# Nanobody design against an invasion associated locus B family protein

The target is an invasion associated locus B family protein from Alphaproteobacteria.

Target sequence: MTGDGFMRRALVTTGAAIVAMAAAGFAHAQDQTQDRVVNGERFGAWTVNCEALAVNETVCVLNQRLVRSADRVFLAEFLAFDNAGEPGAFLAARVPLGVHFPSGFSIRPDQESEDVLELAWQSCATDLCEALIPLDAEQIEALSAADGAIAGYRPRFGADPLVFRVDLTGLADGLAALARATGNADADAGAEDDDTDASDAQTDQ

Starting nanobody, numbered sequentially along the chain: QVQLQESGGGLVQAGGSLRLSCAASGSDFSILIGGWYRQAPGKQREFVAISYGDGTKYAGSVKGRFTISRDNAKNTVYLQMNSLEPEDTAVYYCNVLIGLRHYWGQGTQVTVSA

Here is the predicted structure of the unmutated complex.
């Protein structure tokens, strides 16, 4: 009767079991919007990292951590997160202490792009420095489509820049998933007078 | 638990100025991003300005007239609104990012009369 057995099986992904769960679901996925993200879920190079801040309060971001493969030295950690359900998003980079703030932190979607993204340094605390930029939809799309984005910053005055590749594929899909989850959570948590609108585009999705 | 208190709204004639404040209360936090959004009746909420570290970004319709700032010692985000126009009439909402969590204010009404 219920044709939603696939939906009830919920796209709960566990690390090792991800492959086995996906195989049978696609043929029957007339599915609608996912209304949550799952900790550990992947979108290209990004992993969803969720943190429970309080009872019934969870915050999720996209995360990736980069190390230099030759010697396993930590290079950077990137976080991406939605703008509280509003259009746009944010991208943050965390790097080891010792940065030359005036040189900035830059991401170039490809070597010939004129759309160099300049992240603003926030602070250095504990053992990391953090830089951040707001992204609009065009920037999200460009970064998600980039093949071989290059990031860089200078570790100290007069030093050569530290430059490295970052794989940003999956950014747009991941951010869209976070935004839907945030929108659903805000609606639920608002508990506002929601008797106003069931007016809804009934376009089946 | 973080709570936001917006203030500074009101009625002002075109060409006038207002300064909105958004004070965050609670313990042991730093604001990473402070922002202002607005919603006119019957319209979608729209971006106005954000502050992120030493960087700022403004909606085109307010650039040059509005200035966002913040006082981290007071955990307060400000929006100085100059040369106000009737089209700036809206409920203004503060949003702050603290840790990984977004917090919204309840909104403050700004009404600009011709």
């Amino acid at each position: 009767m219920t044709g939603d057995g696939f939906m009830r099986r919920a796209l709960v992904t566990t690390g090792a079991a991800i492959v086995a769960m996906a195989a049978a679901g696609f043929a029957h996925a007339q599915d609608q919007t996912q209304d949550r993200v799952v900790n550990g879920e992947r979108f290209g190079a990004w992993t969803v990292n969720c943190e429970a801040l309080a009872v019934n309060e969870t915050v999720c971001v996209l995360n990736q951590r980069l190390v230099r493969s030759a010697d396993r030295v930590f290079l950077a950690e990137f976080l991406a997160f939605d703008n509280a359900g509003e259009p746009g998003a944010f991208l943050a980079a965390r790097v080891p202490l010792g940065v030359h703030f005036p040189s900035g932190f830059s991401i170039r979607p490809d070597q010939e792009s004129e759309d160099v993204l300049e992240l603003a340094w926030q602070s250095c605390a504990t053992d990391l420095c953090e830089a951040l930029i707001p992204l609009d939809a065009e920037q999200i799309e460009a970064l998600s489509a980039a093949d071989g984005a290059i990031a860089g910053y200078r570790p100290r005055f007069g030093a050569d820049p530290l430059v490295f590749r970052v794989d940003l594929t999956g950014l747009a899909d991941g951010l869209a998933a976070l935004a839907r989850a945030t929108g659903n959570a805000d609606a639920d948590a608002g508990a506002e007078d929601d008797d106003t609108d069931a007016s809804d585009a009934q376009t089946d999705q | 638990q973080v709570q936001l208190q917006e203030s500074g709204g009101g009625l002002v004639q075109a060409g006038g100025s207002l300064r909105l404040s958004c004070a965050a209360s609670g313990s042991d936090f730093s604001i990473l991003i402070g922002g202002w959004y607005r919603q006119a009746p019957g319209k979608q909420r729209e971006f106005v300005a954000i502050s992120y570290g030493d960087g700022t970004k403004y909606a085109g319709s307010v650039k040059g007239r509005f200035t966002i700032s913040r006082d981290n010692a007071k955990n307060t985000v400000y929006l100085q609104m100059n040369s106000l126009e009737p089209e700036d009439t809206a409920v203004y909402y503060c949003n702050v990012l603290i840790g990984l969590r977004h917090y919204w204010g309840q909104g403050t009404q700004v009404t600009v009369s011709a």

The structures and outcomes described here are predictions from a structural model and have not been checked by experiment.

## Trial 1: Gly53→Thr and Arg101→Ile

The binder's Gly53, in CDR2, hydrogen-bonds through its backbone to target Gln122. Its Arg101, in CDR3, rests against target Leu53 and forms a salt bridge with Glu57. Do Gly53→Thr and Arg101→Ile together impair binding?

Yes, predicted binding is severely impaired, and the starting design remains the current lead. The model finds no reliable way to dock the variant. Isoleucine cannot form a salt bridge, and threonine restricts a flexible backbone, so either could be responsible.

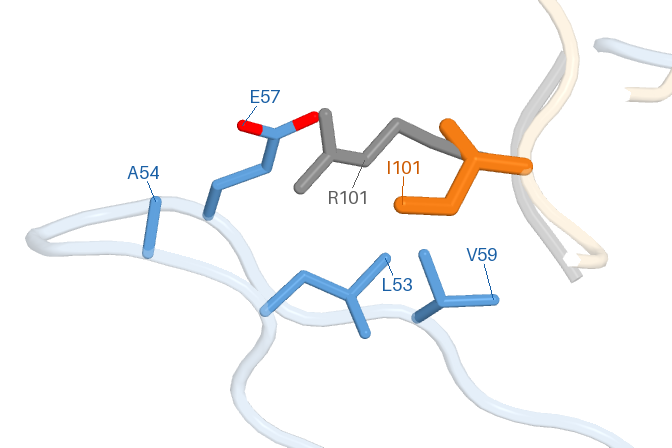
Arg101→Ile is overlaid on the earlier pose near target Leu53, Glu57 and Val59, with the old side chain gray, the new one orange and target residues blue. These views use one predicted model apiece and draw its polar contacts as dashes; the discussion ignores those that don't recur across predictions.

## Trial 2: Ile33→Glu

In CDR1, the binder's Ile33 sits against target Phe90 and Leu132. Is the nanobody a worse binder after Ile33→Glu than the current lead is?

Yes, it is predicted to bind far worse, and the replacement is dropped. No dependable complex emerges. Pressing a carboxylate against these hydrophobic strand residues probably strips away its water without supplying a polar partner.

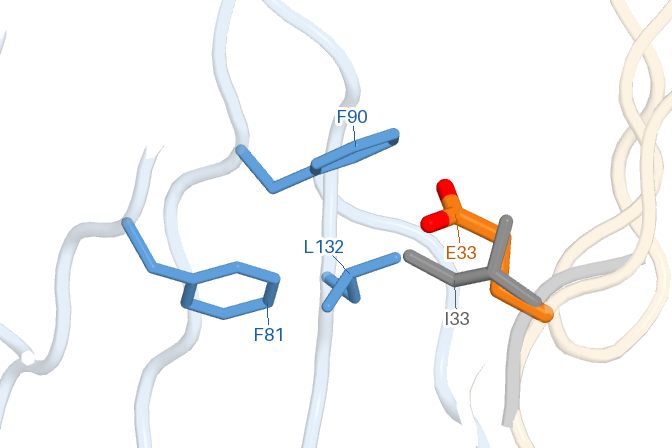
Ile33→Glu is overlaid on the earlier pose beside target Phe81, Phe90 and Leu132.

## Trial 3: Gly55→Arg

The binder's Gly55, in CDR2, only grazes target Ala120. If the Gly55→Arg variant were made, would it lose grip on the target?

No, its grip is expected to tighten, and it becomes the current lead. Arg55 lies against target Glu118 and Ala120. The long side chain probably helps by covering surface that glycine cannot reach. Its positive charge may also suit the acidic Glu118, although no salt bridge is seen.

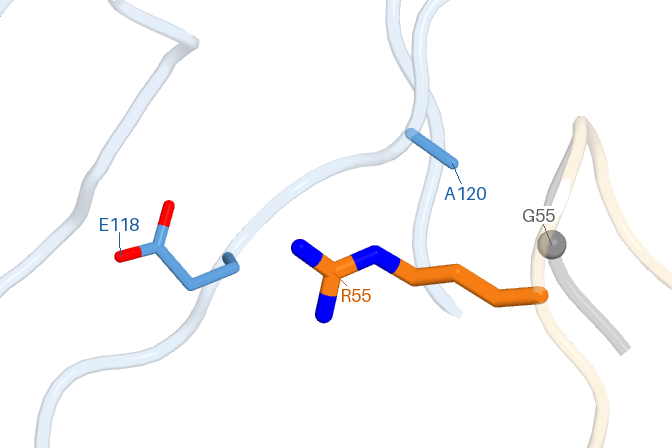
Gly55→Arg is shown with target Glu118 and Ala120.

## Trial 4: Gly99→His

The binder's Gly99, in CDR3, has no lasting contact with the target. Is Gly99→His likely to hurt the interaction?

No, the predicted interaction stays about the same, and the replacement is not kept. His99 just brushes target Leu53 and Val59. Elsewhere, the binder's Tyr37 gains contact with target Glu86 while its Tyr52 loses contact with Ile133. The new ring seems to touch too lightly to matter.

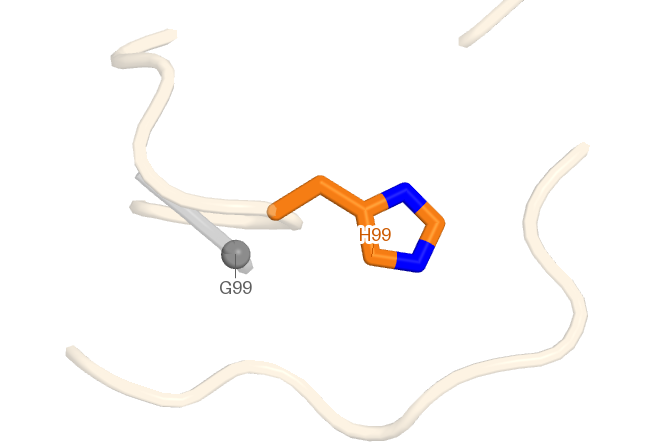
Gly99→His is shown, with no target residue near enough to draw.

## Trial 5: Ile33→Leu

The binder's Ile33 leans on target Phe90 and Leu132. Does Ile33→Leu leave binding increased, decreased or unchanged?

Predicted binding is decreased, so isoleucine stays. Leu33 touches the same residues, and the neighboring binder Leu32 even gains contact with target Gln122, so the contacts do not explain the loss. Shape might: leucine branches one carbon farther from the backbone than isoleucine does.

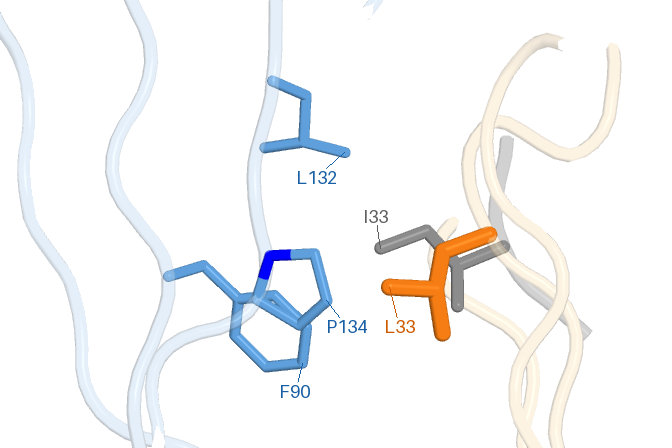
Ile33→Leu is shown with target Phe90, Leu132 and Pro134.

## Trial 6: Tyr52→Trp and Leu100→Phe

The binder's Tyr52, in CDR2, lies against target Ala120, Ile133 and Pro134, while its Leu100, in CDR3, meets Val59 and Phe81. Do Tyr52→Trp and Leu100→Phe together impair binding?

Yes, modelled binding is greatly impaired, and neither is kept. Trp52 retains Ile133 and Pro134 and hydrogen-bonds to the backbone of target Leu132, but leaves Ala120. Phe100 touches target Val61, Leu79 and Phe81, and the binder's Arg101 picks up Val59. The nanobody also shifts, suggesting that the added bulk fits poorly, though neither replacement can be singled out.

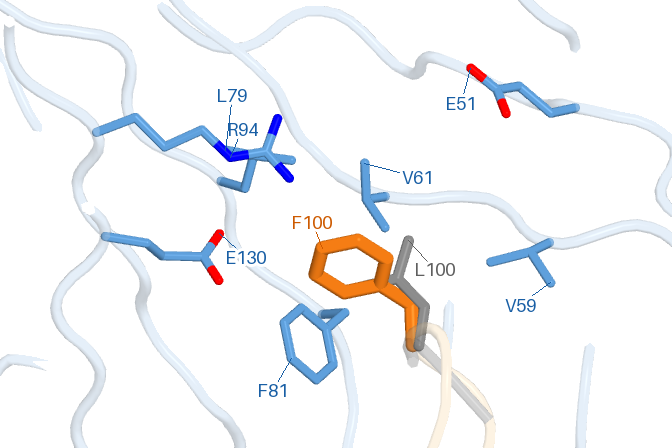
Leu100→Phe is shown among target residues including Val59, Val61, Leu79 and Phe81.

## Trial 7: Ile50→Met

In CDR2, the binder's Ile50 contacts target Phe90 and Pro134. Is the nanobody a worse binder after Ile50→Met than the current lead is?

No, it is predicted to bind better and becomes the current lead, carrying Arg55 and Met50. Methionine keeps the same partners, and the binder's framework Tyr37 gains contact with target Glu86. That gain also appeared in trial 4 without benefit, so the contacts leave the improvement unexplained. A flexible, unbranched side chain may simply settle more comfortably against the two rings.

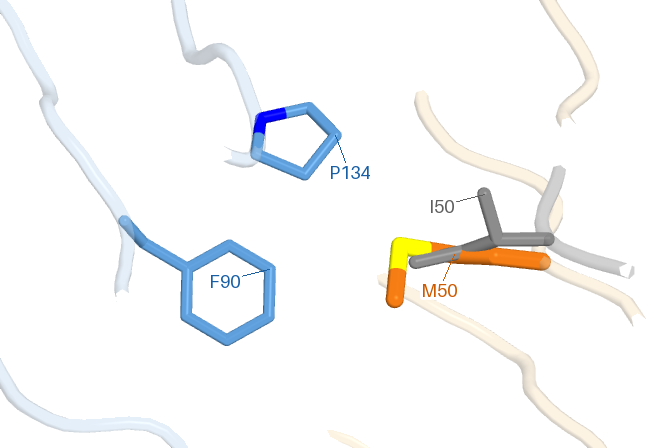
Ile50→Met is shown with target Phe90 and Pro134.

## Trial 8: Ile33→Phe

The binder's Ile33 shares target Phe90 with Met50 and also touches Leu132. Would an Ile33→Phe variant lose grip on the target?

Yes, its grip is expected to loosen sharply, and the current lead stands. Phe33 keeps Phe90 but loses Leu132, the nanobody moves, and Met50 comes away from Phe90. The ring is probably too large for this spot, disturbing its neighbor's fit as well as its own.

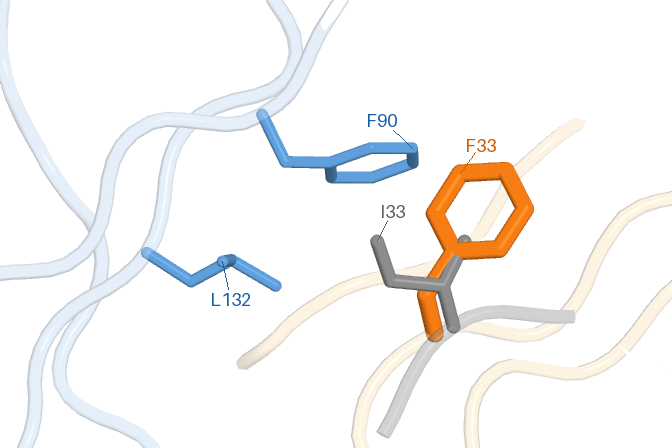
Ile33→Phe is shown with target Phe90 and Leu132.

## Trial 9: Arg101→Phe

The binder's Arg101 lies along target Glu57 and forms a salt bridge with it. Is Arg101→Phe likely to hurt the interaction?

Yes, the model predicts serious harm, and arginine is retained. The variant has no trustworthy bound position. Phenylalanine offers neither positive charge nor hydrogen-bond donors, so it probably suits this acidic spot poorly. The same would apply to the isoleucine in trial 1.

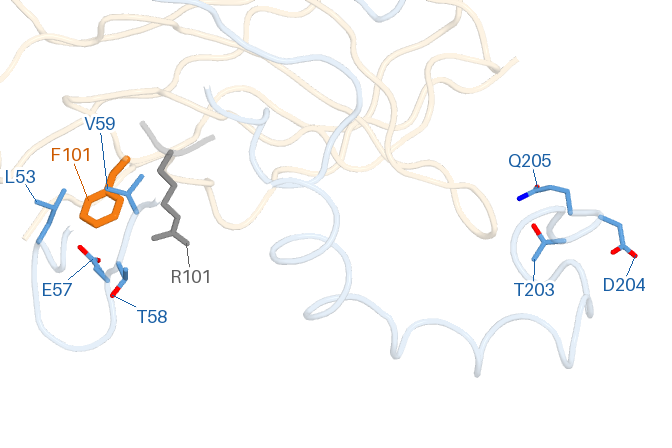
Arg101→Phe is shown with target residues including Leu53, Glu57, Thr58 and Val59.

## Trial 10: Tyr52→Asn

The binder's Tyr52 rests on target Ala120 and Pro134. How should the effect of Tyr52→Asn on binding be classified: increased, decreased or unchanged?

Predicted binding is greatly decreased, and the replacement is discarded. The nanobody docks differently, with Asn52 touching target Phe90 and hydrogen-bonding to the backbone of Asp82. A small polar side chain probably cannot cover the nonpolar patch on which tyrosine helps hold the original orientation.

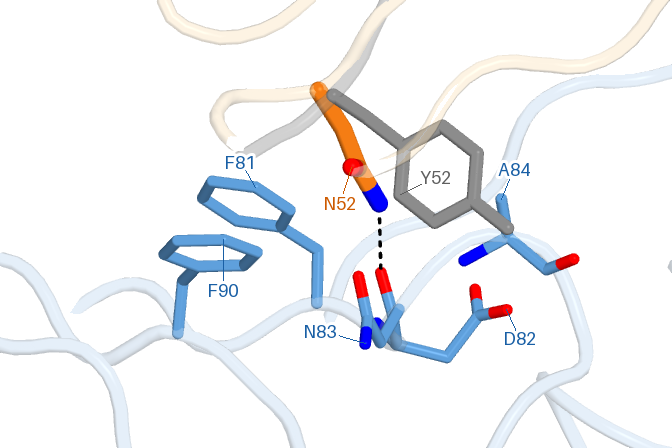
Tyr52→Asn is shown with the earlier binder overlaid on the new pose, near target Asp82, Asn83 and Phe90.

## Trial 11: Gly99→His and Leu100→His

In the binder's CDR3, Gly99 makes no consistent contact, while Leu100 touches target Val61, Leu79 and Phe81. Do Gly99→His and Leu100→His together impair binding?

No, predicted binding improves, and both join the current lead. His99 rests on target Leu53. His100 gives up Val61, keeps Leu79 and Phe81, and reaches Glu130 with a hydrogen bond. Elsewhere, binder Arg55 gains a hydrogen bond to the backbone of target Leu119, and binder Tyr103 gains one to Glu57.

Histidine plausibly suits a place where hydrophobic and acidic residues meet, since its ring can both pack and hydrogen-bond. His99 alone made little difference in trial 4, but His100 is untested alone, so the credit belongs to the pair.

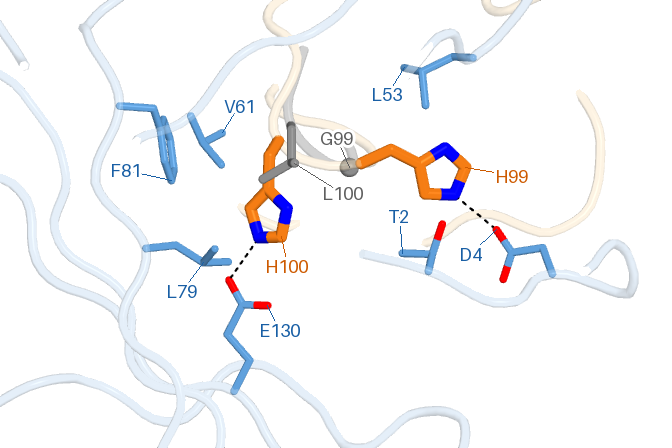
Leu100→His and Gly99→His are shown with target residues including Leu53, Leu79, Phe81 and Glu130.

## Trial 12: Thr56→Glu

The binder's Thr56, in CDR2, makes no regular contact with the target. Is the nanobody a worse binder after Thr56→Glu than the current lead is?

No, it is predicted to bind about the same, and threonine stays. Glu56 finds no steady partner either, so its charge probably remains in water.

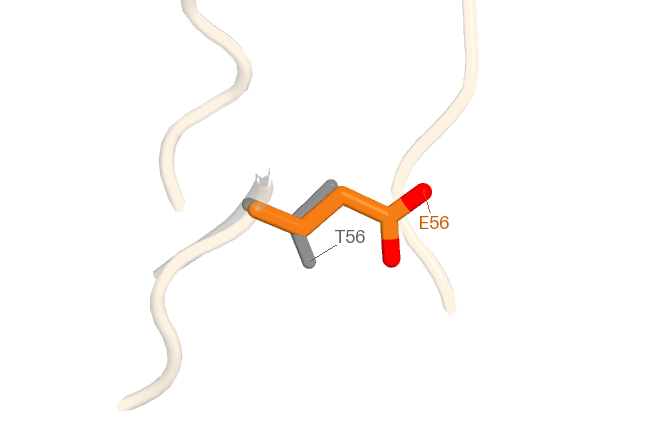
Thr56→Glu is shown, with no target residue within drawing range.

## Trial 13: Tyr52→Asp

In the current lead, Tyr52 covers target Ala120, Leu132 and Pro134. If the Tyr52→Asp variant were made, would it lose grip on the target?

Yes, its modelled grip loosens greatly, so it is set aside. Asp52 makes a backbone hydrogen bond to target Gln122, but the tyrosine's packing is gone. Binder Gly53 loses its own bond to Gln122, and Arg55 loses its hold on target Glu118 and Leu119. Together with trial 10, this suggests that the tyrosine ring positions the surrounding CDR2 loop.

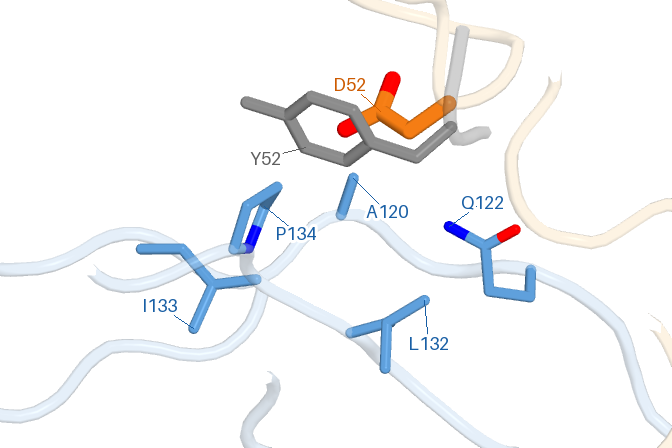
Tyr52→Asp is shown with target Ala120, Gln122, Leu132 and Pro134.

## Trial 14: Ile33→Pro and Tyr52→Val

The binder's Ile33 touches target Phe90 and Leu132, and its Tyr52 touches Ala120, Leu132 and Pro134. Are Ile33→Pro and Tyr52→Val together likely to hurt the interaction?

Yes, they are expected to hurt it badly, and neither is carried forward. Pro33 holds only Leu132, and Val52 no longer reaches Ala120. The nanobody shifts, its Leu97 meets target Phe90, and its Gly53 loses the bond to Gln122. Proline may distort the backbone and valine may cover too little surface, but their effects cannot be separated.

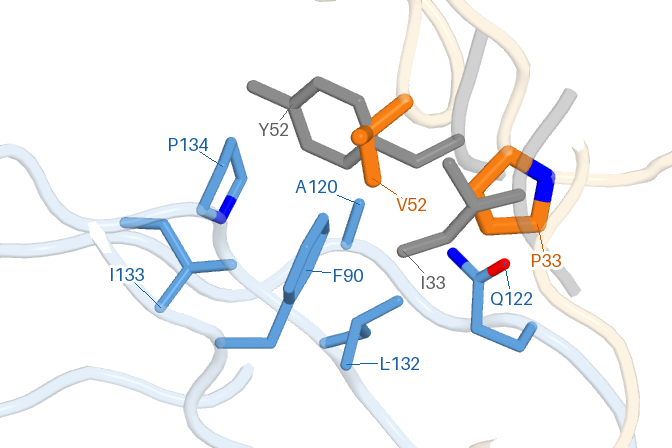
Tyr52→Val and Ile33→Pro are shown with target Phe90, Ala120, Leu132 and Pro134.

## Trial 15: Asp28→His

The binder's Asp28, in CDR1, has no stable contact with the target. Is binding increased, decreased or unchanged by Asp28→His?

Predicted binding is essentially unchanged, and aspartate stays. His28 also makes no lasting contact, so this part of CDR1 probably lies outside the interface.

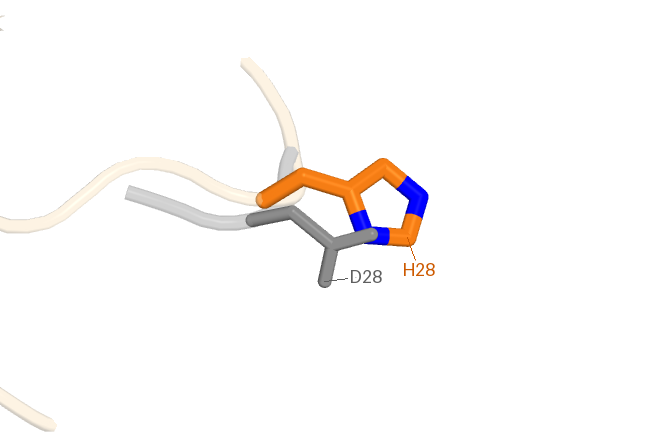
Asp28→His is shown, with no target residue close enough to appear.

## Trial 16: Ile33→Val

The binder's Ile33 is still seated against target Phe90 and Leu132. Does Ile33→Val impair binding?

No, computed binding improves, and this variant becomes the current lead. Val33 touches the same residues, so the contacts alone give no reason. Valine keeps isoleucine's branch at the β-carbon while shedding one carbon. Given the results with leucine and phenylalanine, a tight space that favors a compact, β-branched side chain is a reasonable inference.

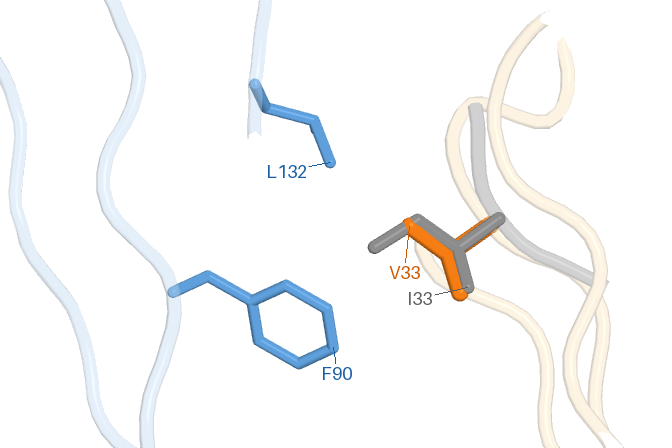
Ile33→Val is shown with target Phe90 and Leu132.

## Trial 17: Gly53→Thr

The binder's Gly53 hydrogen-bonds through its backbone to target Gln122. Is the nanobody a worse binder after Gly53→Thr alone than the current lead is?

Yes, it is predicted to bind worse, and glycine is retained. Thr53 keeps the hydrogen bond and adds packing against target Ala120 and Gln122, but the nanobody shifts. Binder Val33 loses target Leu132, Tyr52 loses Ala120, and Arg55 loses a hydrogen bond to the backbone of Glu118. The new side chain seems to wedge its neighbors away, which may also have contributed in trial 1.

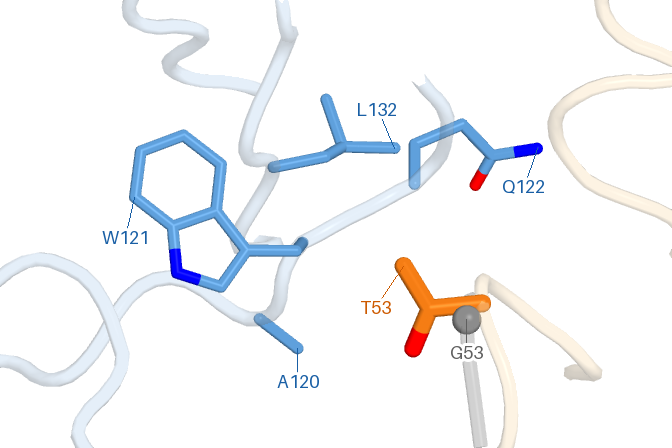
Gly53→Thr is shown with target Ala120, Trp121, Gln122 and Leu132.

## What the target wants from a binder

The best design comes from trial 16 and carries Ile33→Val, Ile50→Met, Gly55→Arg, Gly99→His and Leu100→His. It is predicted to bind far better than the starting nanobody, with a well-defined modelled interface.

Final sequence: QVQLQESGGGLVQAGGSLRLSCAASGSDFSILVGGWYRQAPGKQREFVAMSYGDRTKYAGSVKGRFTISRDNAKNTVYLQMNSLEPEDTAVYYCNVLIHHRHYWGQGTQVTVSA

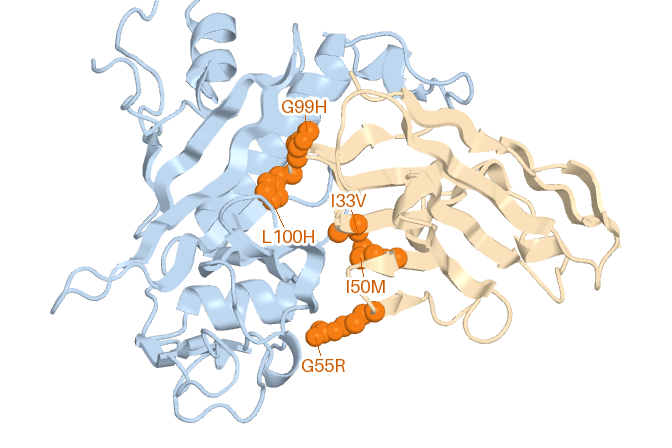
The whole final complex is shown with the target pale blue, the binder pale orange and the side chains that differ from the start as orange spheres.

The predictions favor closely fitted cover for the target's hydrophobic patch at Phe90, Ala120, Leu132 and Pro134: a compact valine at binder position 33, a flexible methionine at 50 and tyrosine at 52. Beside them, glycine at 53 lets the backbone approach target Gln122, and arginine at 55 hydrogen-bonds to the backbone of target Glu118 and Leu119.

In CDR3, the predictions favor side chains that combine packing with polar bonds. The histidine pair at 99 and 100 spans target Leu53, Leu79, Phe81 and Glu130. Arginine is preferred at 101, where it ends up against target Leu53, Glu57 and Val59 and bonds to the backbone of Thr58, with its earlier salt bridge no longer seen. The binder's Tyr37, Arg45, His102 and Trp104 hold the target stretch from Asp82 to Glu86, though no trial tests them.

The predictions disfavor glutamate, leucine or phenylalanine at binder position 33, small polar residues at 52, threonine at 53 and a hydrophobic substitute at 101. The replacements tried at 28 and 56 make little difference. Above all, the predictions favor preserving how the nanobody sits, since every variant that visibly moves it fares worse, even when it gains new contacts.